User: The target is a hemerythrin family protein from Undibacterium.

Target sequence: MDFFQWDDGLSVGNRMIDRDHLELLTLVNELHAASEQGLGDQIIVKTLQTLFAYTQEHFQREELLMEHIHYPELEQHRAQHQKLIAQVVLLQDAMTRGRGEVASSTAELLRYWLIHHIKRTDKKLALAIAAAGLAEL

Starting antibody Fv, with heavy (HC) and light (LC) chains each numbered sequentially: VH: EVQLQQSGPELVRPGASMKISCKASGYTDTYGDMNWVKQSHGKNLEWIGLILLTTSVASYNQKFKGKATLTVDKSSSTAYMELLSLTSEDSAVYYCARENGFFDFEYDELYWGQGTTLTVSS VL: QAVVTQESALTTSPGETVTLTCRSSTGAITGDNNLNWVQEKPDHLFTGLIGGIINRVPGVPARFSGSLIGDKAALTITGAQTEDEAIYFCALWLGSYWVFGGGTKLTVL

Model: All structures and effects on binding here are computed rather than measured, so they may be mistaken.

User: What happens with HC p.Leu52Thr + p.Thr54Phe?

Model: This candidate is a far poorer predicted binder than the starting design. In CDR-H2, HC Leu52 lies against target Gln87, Leu90 and Leu91, while HC Thr54 grazes target Ser105. The mutant has no reliable pose. Lost hydrophobic contact or crowding by the new ring could be responsible. Neither mutation is kept.

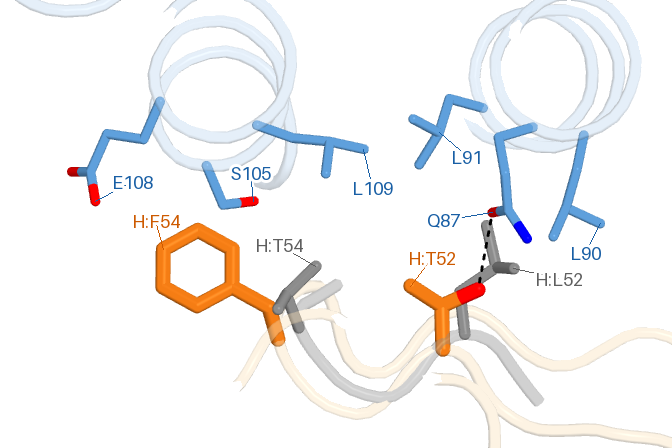
HC p.Leu52Thr + p.Thr54Phe near target Gln87, Leu90, Leu91 and Ser105, with old side chains gray, new ones orange and target residues blue. Each close-up shows one of several predicted models, with close polar atoms joined by dashes; only those that persist from model to model count as bonds in the text.

User: What about HC p.Phe103Arg + p.Asp108Gln?

Model: Predicted binding is about the same, so the starting design remains the current lead. In CDR-H3, HC Phe103 contacts target Gln80, Tyr112, Trp113, His116, His117 and Arg120, with a backbone hydrogen bond to that arginine. Its replacement only skims target Tyr112, His116 and Arg120. HC Gln108 gives up the salt bridge to target Lys83 and brushes target Ala79. The contacts do not explain why these losses cost so little.

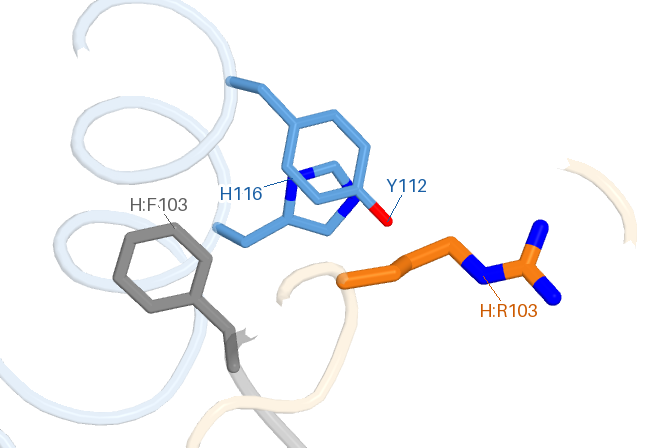
HC p.Phe103Arg near target Tyr112 and His116, with the old binder overlaid on the new pose.

User: And LC p.Ser96Val?

Model: It makes a comparable predicted binder and is not adopted. LC Ser96, in CDR-L3, has no consistent contact, whereas valine reaches target Val89 and Leu90. The nonpolar match looks reasonable but brings no clear gain.

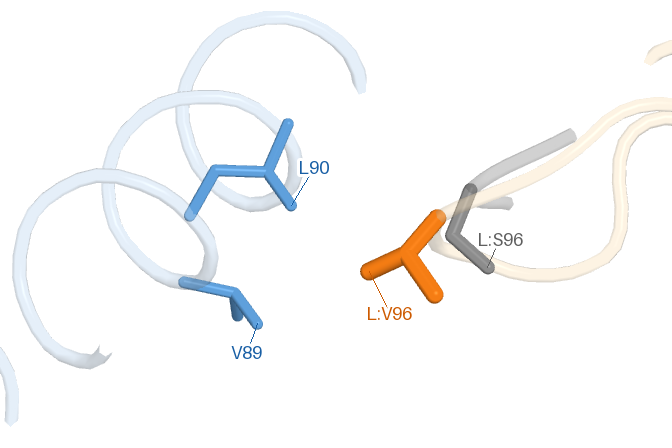
LC p.Ser96Val beside target Val89 and Leu90.

User: How does HC p.Ser59Asn + p.Glu99Val + p.Phe103Tyr fare?

Model: The prediction hardly moves, and the current lead stays. HC Asn59 rests on target Leu90 as serine does. HC Val99 loses the glutamate's faint contact with target Lys83, and HC Tyr103 retains only target Trp113 from the phenylalanine's broad patch. Opposing effects could be cancelling.

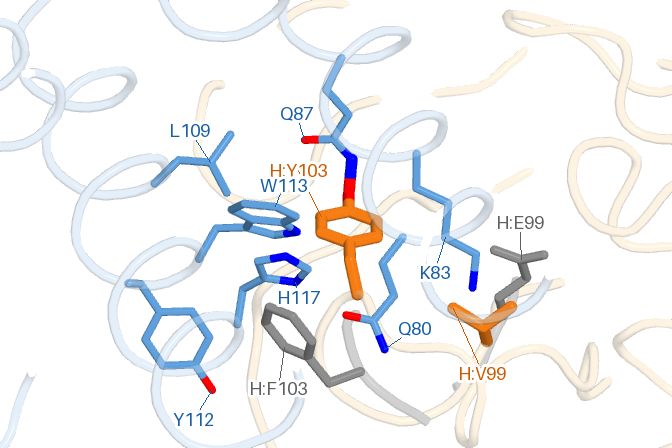
HC p.Phe103Tyr + p.Glu99Val with target residues including Lys83, Tyr112 and Trp113.

User: What does HC p.Leu52Phe + p.Ser56Asn + p.Phe102Leu do?

Model: The result is a much poorer predicted binder, and it is dropped. In the current lead, HC Leu52 meets target Gln87, Leu90 and Leu91, HC Ser56 grazes target Arg99, and HC Phe102 contacts target Lys83, Leu84, Gln87, Leu109 and Trp113. No dependable pose emerges after the mutations. Both candidates replacing HC Leu52 fare badly, suggesting that its shape matters, though neither isolates it.

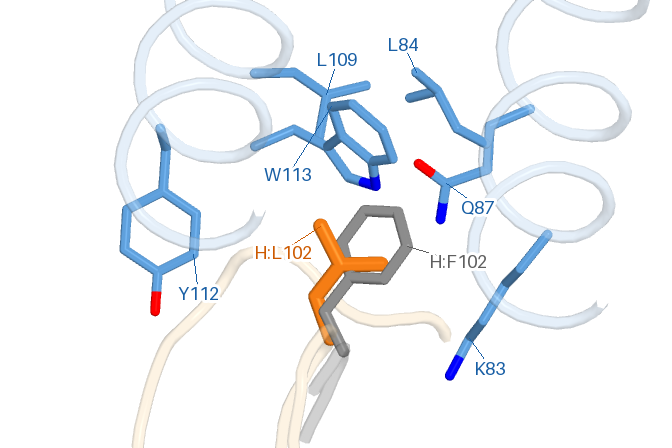
HC p.Phe102Leu near target Lys83, Leu84, Gln87, Leu109 and Trp113.

User: What about HC p.Phe103Trp alone?

Model: It is neither a better nor a poorer predicted binder, so nothing is carried forward. Tryptophan keeps the contacts with target Gln80, Tyr112, Trp113 and His116 but loses target His117 and Arg120. A larger ring apparently offers no advantage.

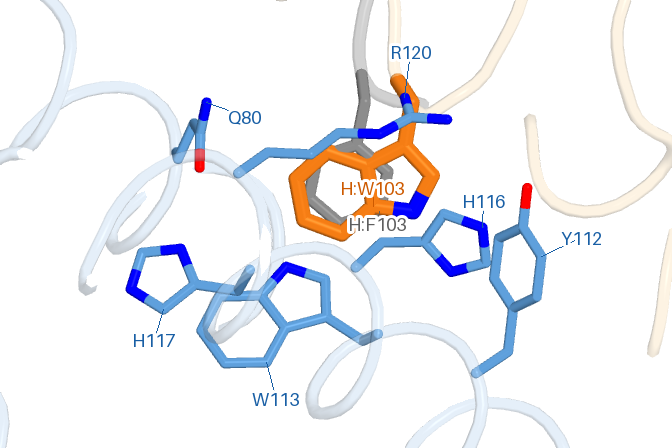
HC p.Phe103Trp among target Gln80, Tyr112, Trp113 and His116.

User: And HC p.Phe103Leu?

Model: This is a better predicted binder and becomes the current lead. Leucine still sits against target Tyr112, Trp113 and His116, while the contacts with target Gln80, His117 and Arg120 disappear. A compact nonpolar side chain may settle more easily against these rings, although the contacts alone do not account for the gain.

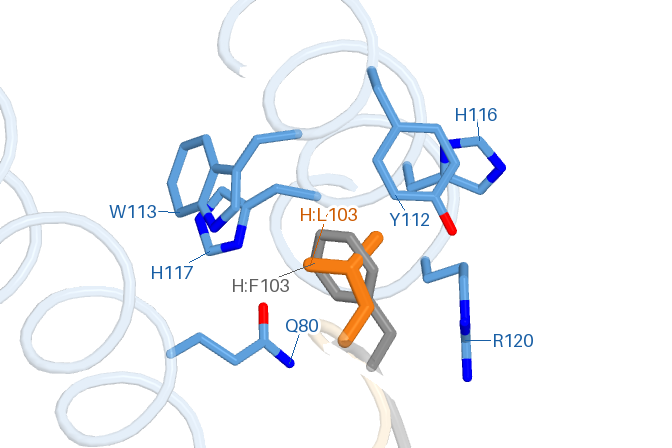
HC p.Phe103Leu with target Tyr112, Trp113, His116 and their neighbours.

User: What comes of HC p.Gly101Ser + p.Leu103Asp + LC p.Gly95Asn?

Model: As a predicted binder it is level with the current lead, which stays. HC Ser101 turns glycine's glancing contact with target Lys83 into a hydrogen bond. HC Asp103 abandons leucine's packing and only grazes target Tyr112, and HC Phe102 loses target Leu84. LC Asn95 brushes target Ala86, as glycine does. The new bond might offset the lost packing.

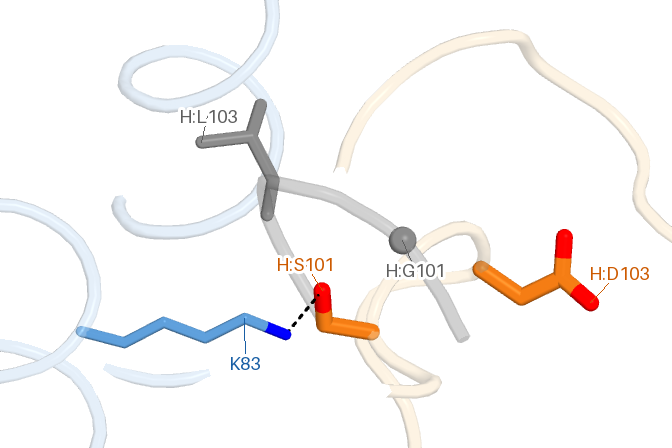
HC p.Leu103Asp + p.Gly101Ser with target Lys83, the old binder overlaid on the new pose.

User: How about HC p.Thr54Ser + LC p.Asp32Ser?

Model: The pair gives a better predicted binder, and both mutations enter the current lead. HC position 54 grazes target Ser105 either way. LC Asp32, in CDR-L1, forms a salt bridge with target Arg78 but also lies near the negatively charged target Glu75. Serine removes both interactions and lightly touches target Gln82. Relief of repulsion may outweigh the lost bridge, but the HC mutation could also contribute.

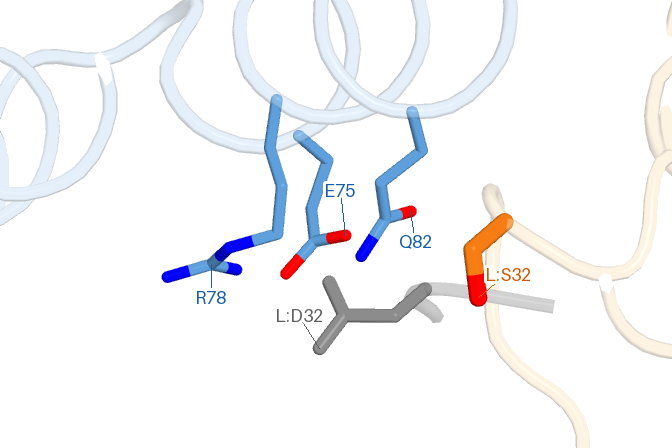
LC p.Asp32Ser near target Glu75, Arg78 and Gln82.

User: What is the effect of HC p.Ser59Arg?

Model: It yields a far poorer predicted binder and is discarded. Arginine contacts target Leu90 just as serine does, and HC Leu103 even gains a backbone hydrogen bond to target Arg120, so the contacts leave the drop unexplained. A long, charged side chain may suit this nonpolar spot badly, given that the shorter, neutral asparagine is tolerated in combination.

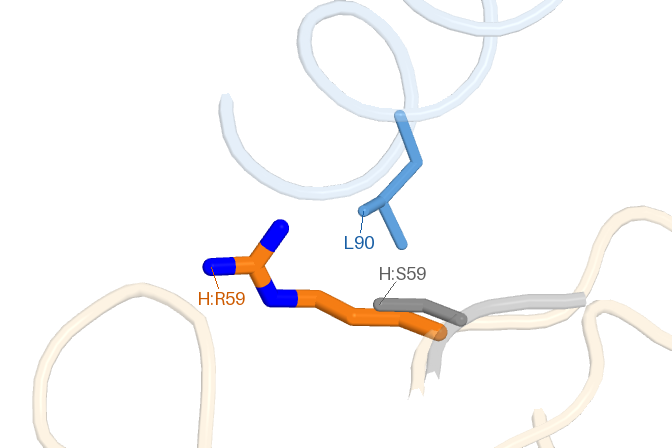
HC p.Ser59Arg beside target Leu90.

User: And HC p.Phe102Leu by itself?

Model: Predicted binding is essentially unchanged, and the mutation is set aside. Leucine keeps target Lys83, Leu109 and Trp113, adds a backbone hydrogen bond to that lysine, and loses target Leu84 and Gln87. Elsewhere, HC Asp29 gains a hydrogen bond to target Tyr112 and LC Ser32 to target Glu75, while HC Phe105 leaves target Trp113 and His117. The ring seems dispensable, which points toward the CDR-H2 mutations in the earlier candidate containing this one.

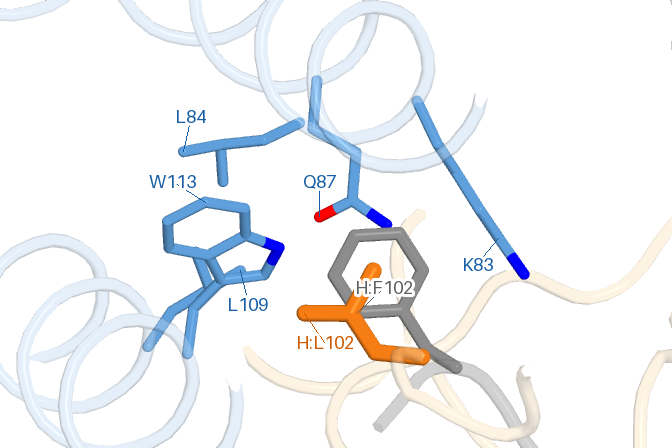
HC p.Phe102Leu with target Lys83, Leu84, Gln87, Leu109 and Trp113.

User: What does HC p.Thr55Val do?

Model: It produces a better predicted binder, now the current lead. Both residues lie against target Leu91 and Ser105, but valine swaps a hydroxyl for a methyl, which probably suits the neighbouring leucine. HC Asp29 also gains contact with target Tyr112. The gain comes despite HC Tyr31 losing its backbone hydrogen bond to target Gln87, and HC Phe105 losing target Trp113 and His116.

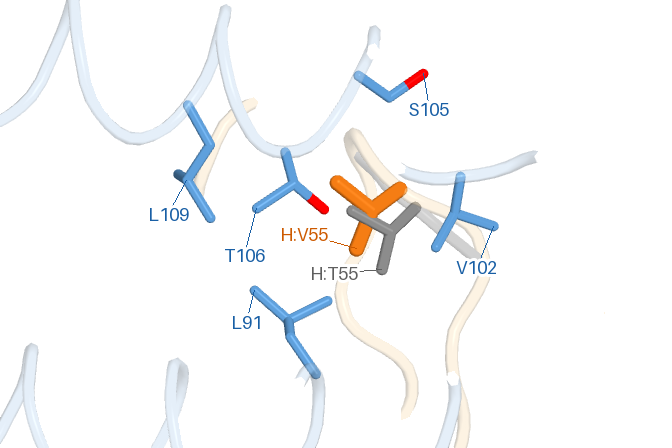
HC p.Thr55Val near target Leu91, Val102, Ser105 and Leu109.

User: What about LC p.Trp93Tyr?

Model: This candidate is a better predicted binder and takes over as the current lead. LC Trp93, in CDR-L3, makes no lasting contact, whereas tyrosine lies against target Lys83. The smaller ring may fit more readily along the lysine's hydrocarbon stem.

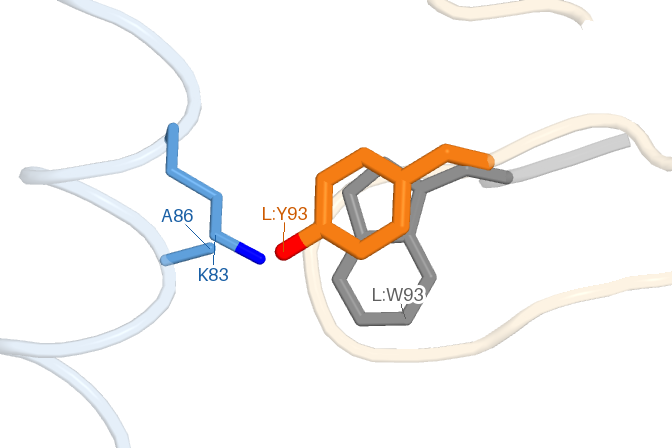
LC p.Trp93Tyr near target Lys83 and Ala86.

User: And HC p.Glu99Asn + p.Phe102Leu + LC p.Ser96Val?

Model: Together they make a better predicted binder, and all are kept. HC Glu99 has a salt bridge to target Lys83 in the current lead; asparagine only grazes that lysine, and HC Asp108 forms the bridge instead. HC Leu102 retains target Tyr112 and Trp113 but loses target Gln87 and Leu109. LC Val96 turns serine's light touch into packing against target Ala86, Gln87 and Leu90, and HC Leu52 and Val57 also gain target Leu90. Closer packing around that leucine may help. The leucine and valine mutations each make little difference alone in earlier leads, and the asparagine is never isolated, so credit cannot be assigned.

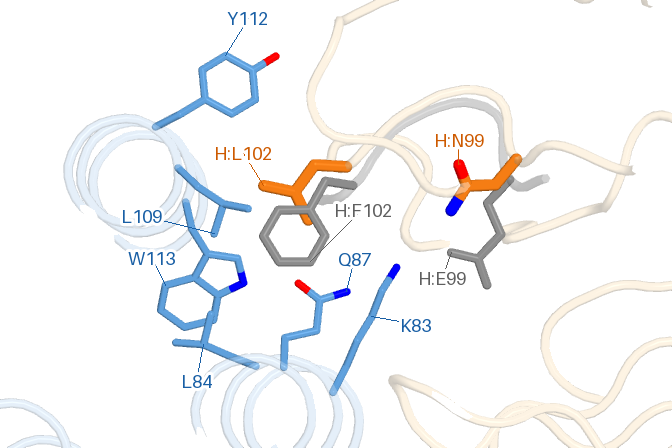
HC p.Phe102Leu + p.Glu99Asn with target residues including Lys83, Tyr112 and Trp113.

User: Which design is best overall?

Model: That candidate is, and it is a far better predicted binder than the start, with a confidently modelled interface. It carries HC p.Thr54Ser + p.Thr55Val + p.Glu99Asn + p.Phe102Leu + p.Phe103Leu + LC p.Asp32Ser + p.Trp93Tyr + p.Ser96Val.

Its sequence is: VH: EVQLQQSGPELVRPGASMKISCKASGYTDTYGDMNWVKQSHGKNLEWIGLILLSVSVASYNQKFKGKATLTVDKSSSTAYMELLSLTSEDSAVYYCARNNGLLDFEYDELYWGQGTTLTVSS VL: QAVVTQESALTTSPGETVTLTCRSSTGAITGSNNLNWVQEKPDHLFTGLIGGIINRVPGVPARFSGSLIGDKAALTITGAQTEDEAIYFCALYLGVYWVFGGGTKLTVL

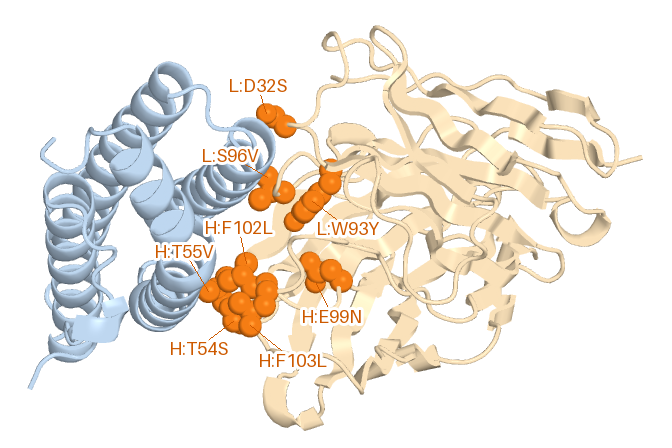
The whole final complex, with the target pale blue, the binder pale orange and side chains that differ from the start as orange spheres.

User: What does this target want from a binder?

Model: The predictions favor modest nonpolar side chains around target Leu90 and Leu91, supplied by HC Leu52, Val55 and Val57 and LC Val96. Around target Tyr112, HC Asp29 offers a hydrogen bond, and HC Tyr31, Leu102 and Leu103 provide packing. Leucine beats phenylalanine and tryptophan at HC 103, though that position tolerates varied chemistry in combinations. Target Lys83 pairs with an acid at HC Asp108 and a ring at LC Tyr93.

The predictions argue against arginine at HC 59, where a small neutral residue serves. Less certainly, because the mutations come in groups, they discourage replacing HC Leu52, adding bulk at HC 54 or keeping an acid at LC 32 beside target Glu75.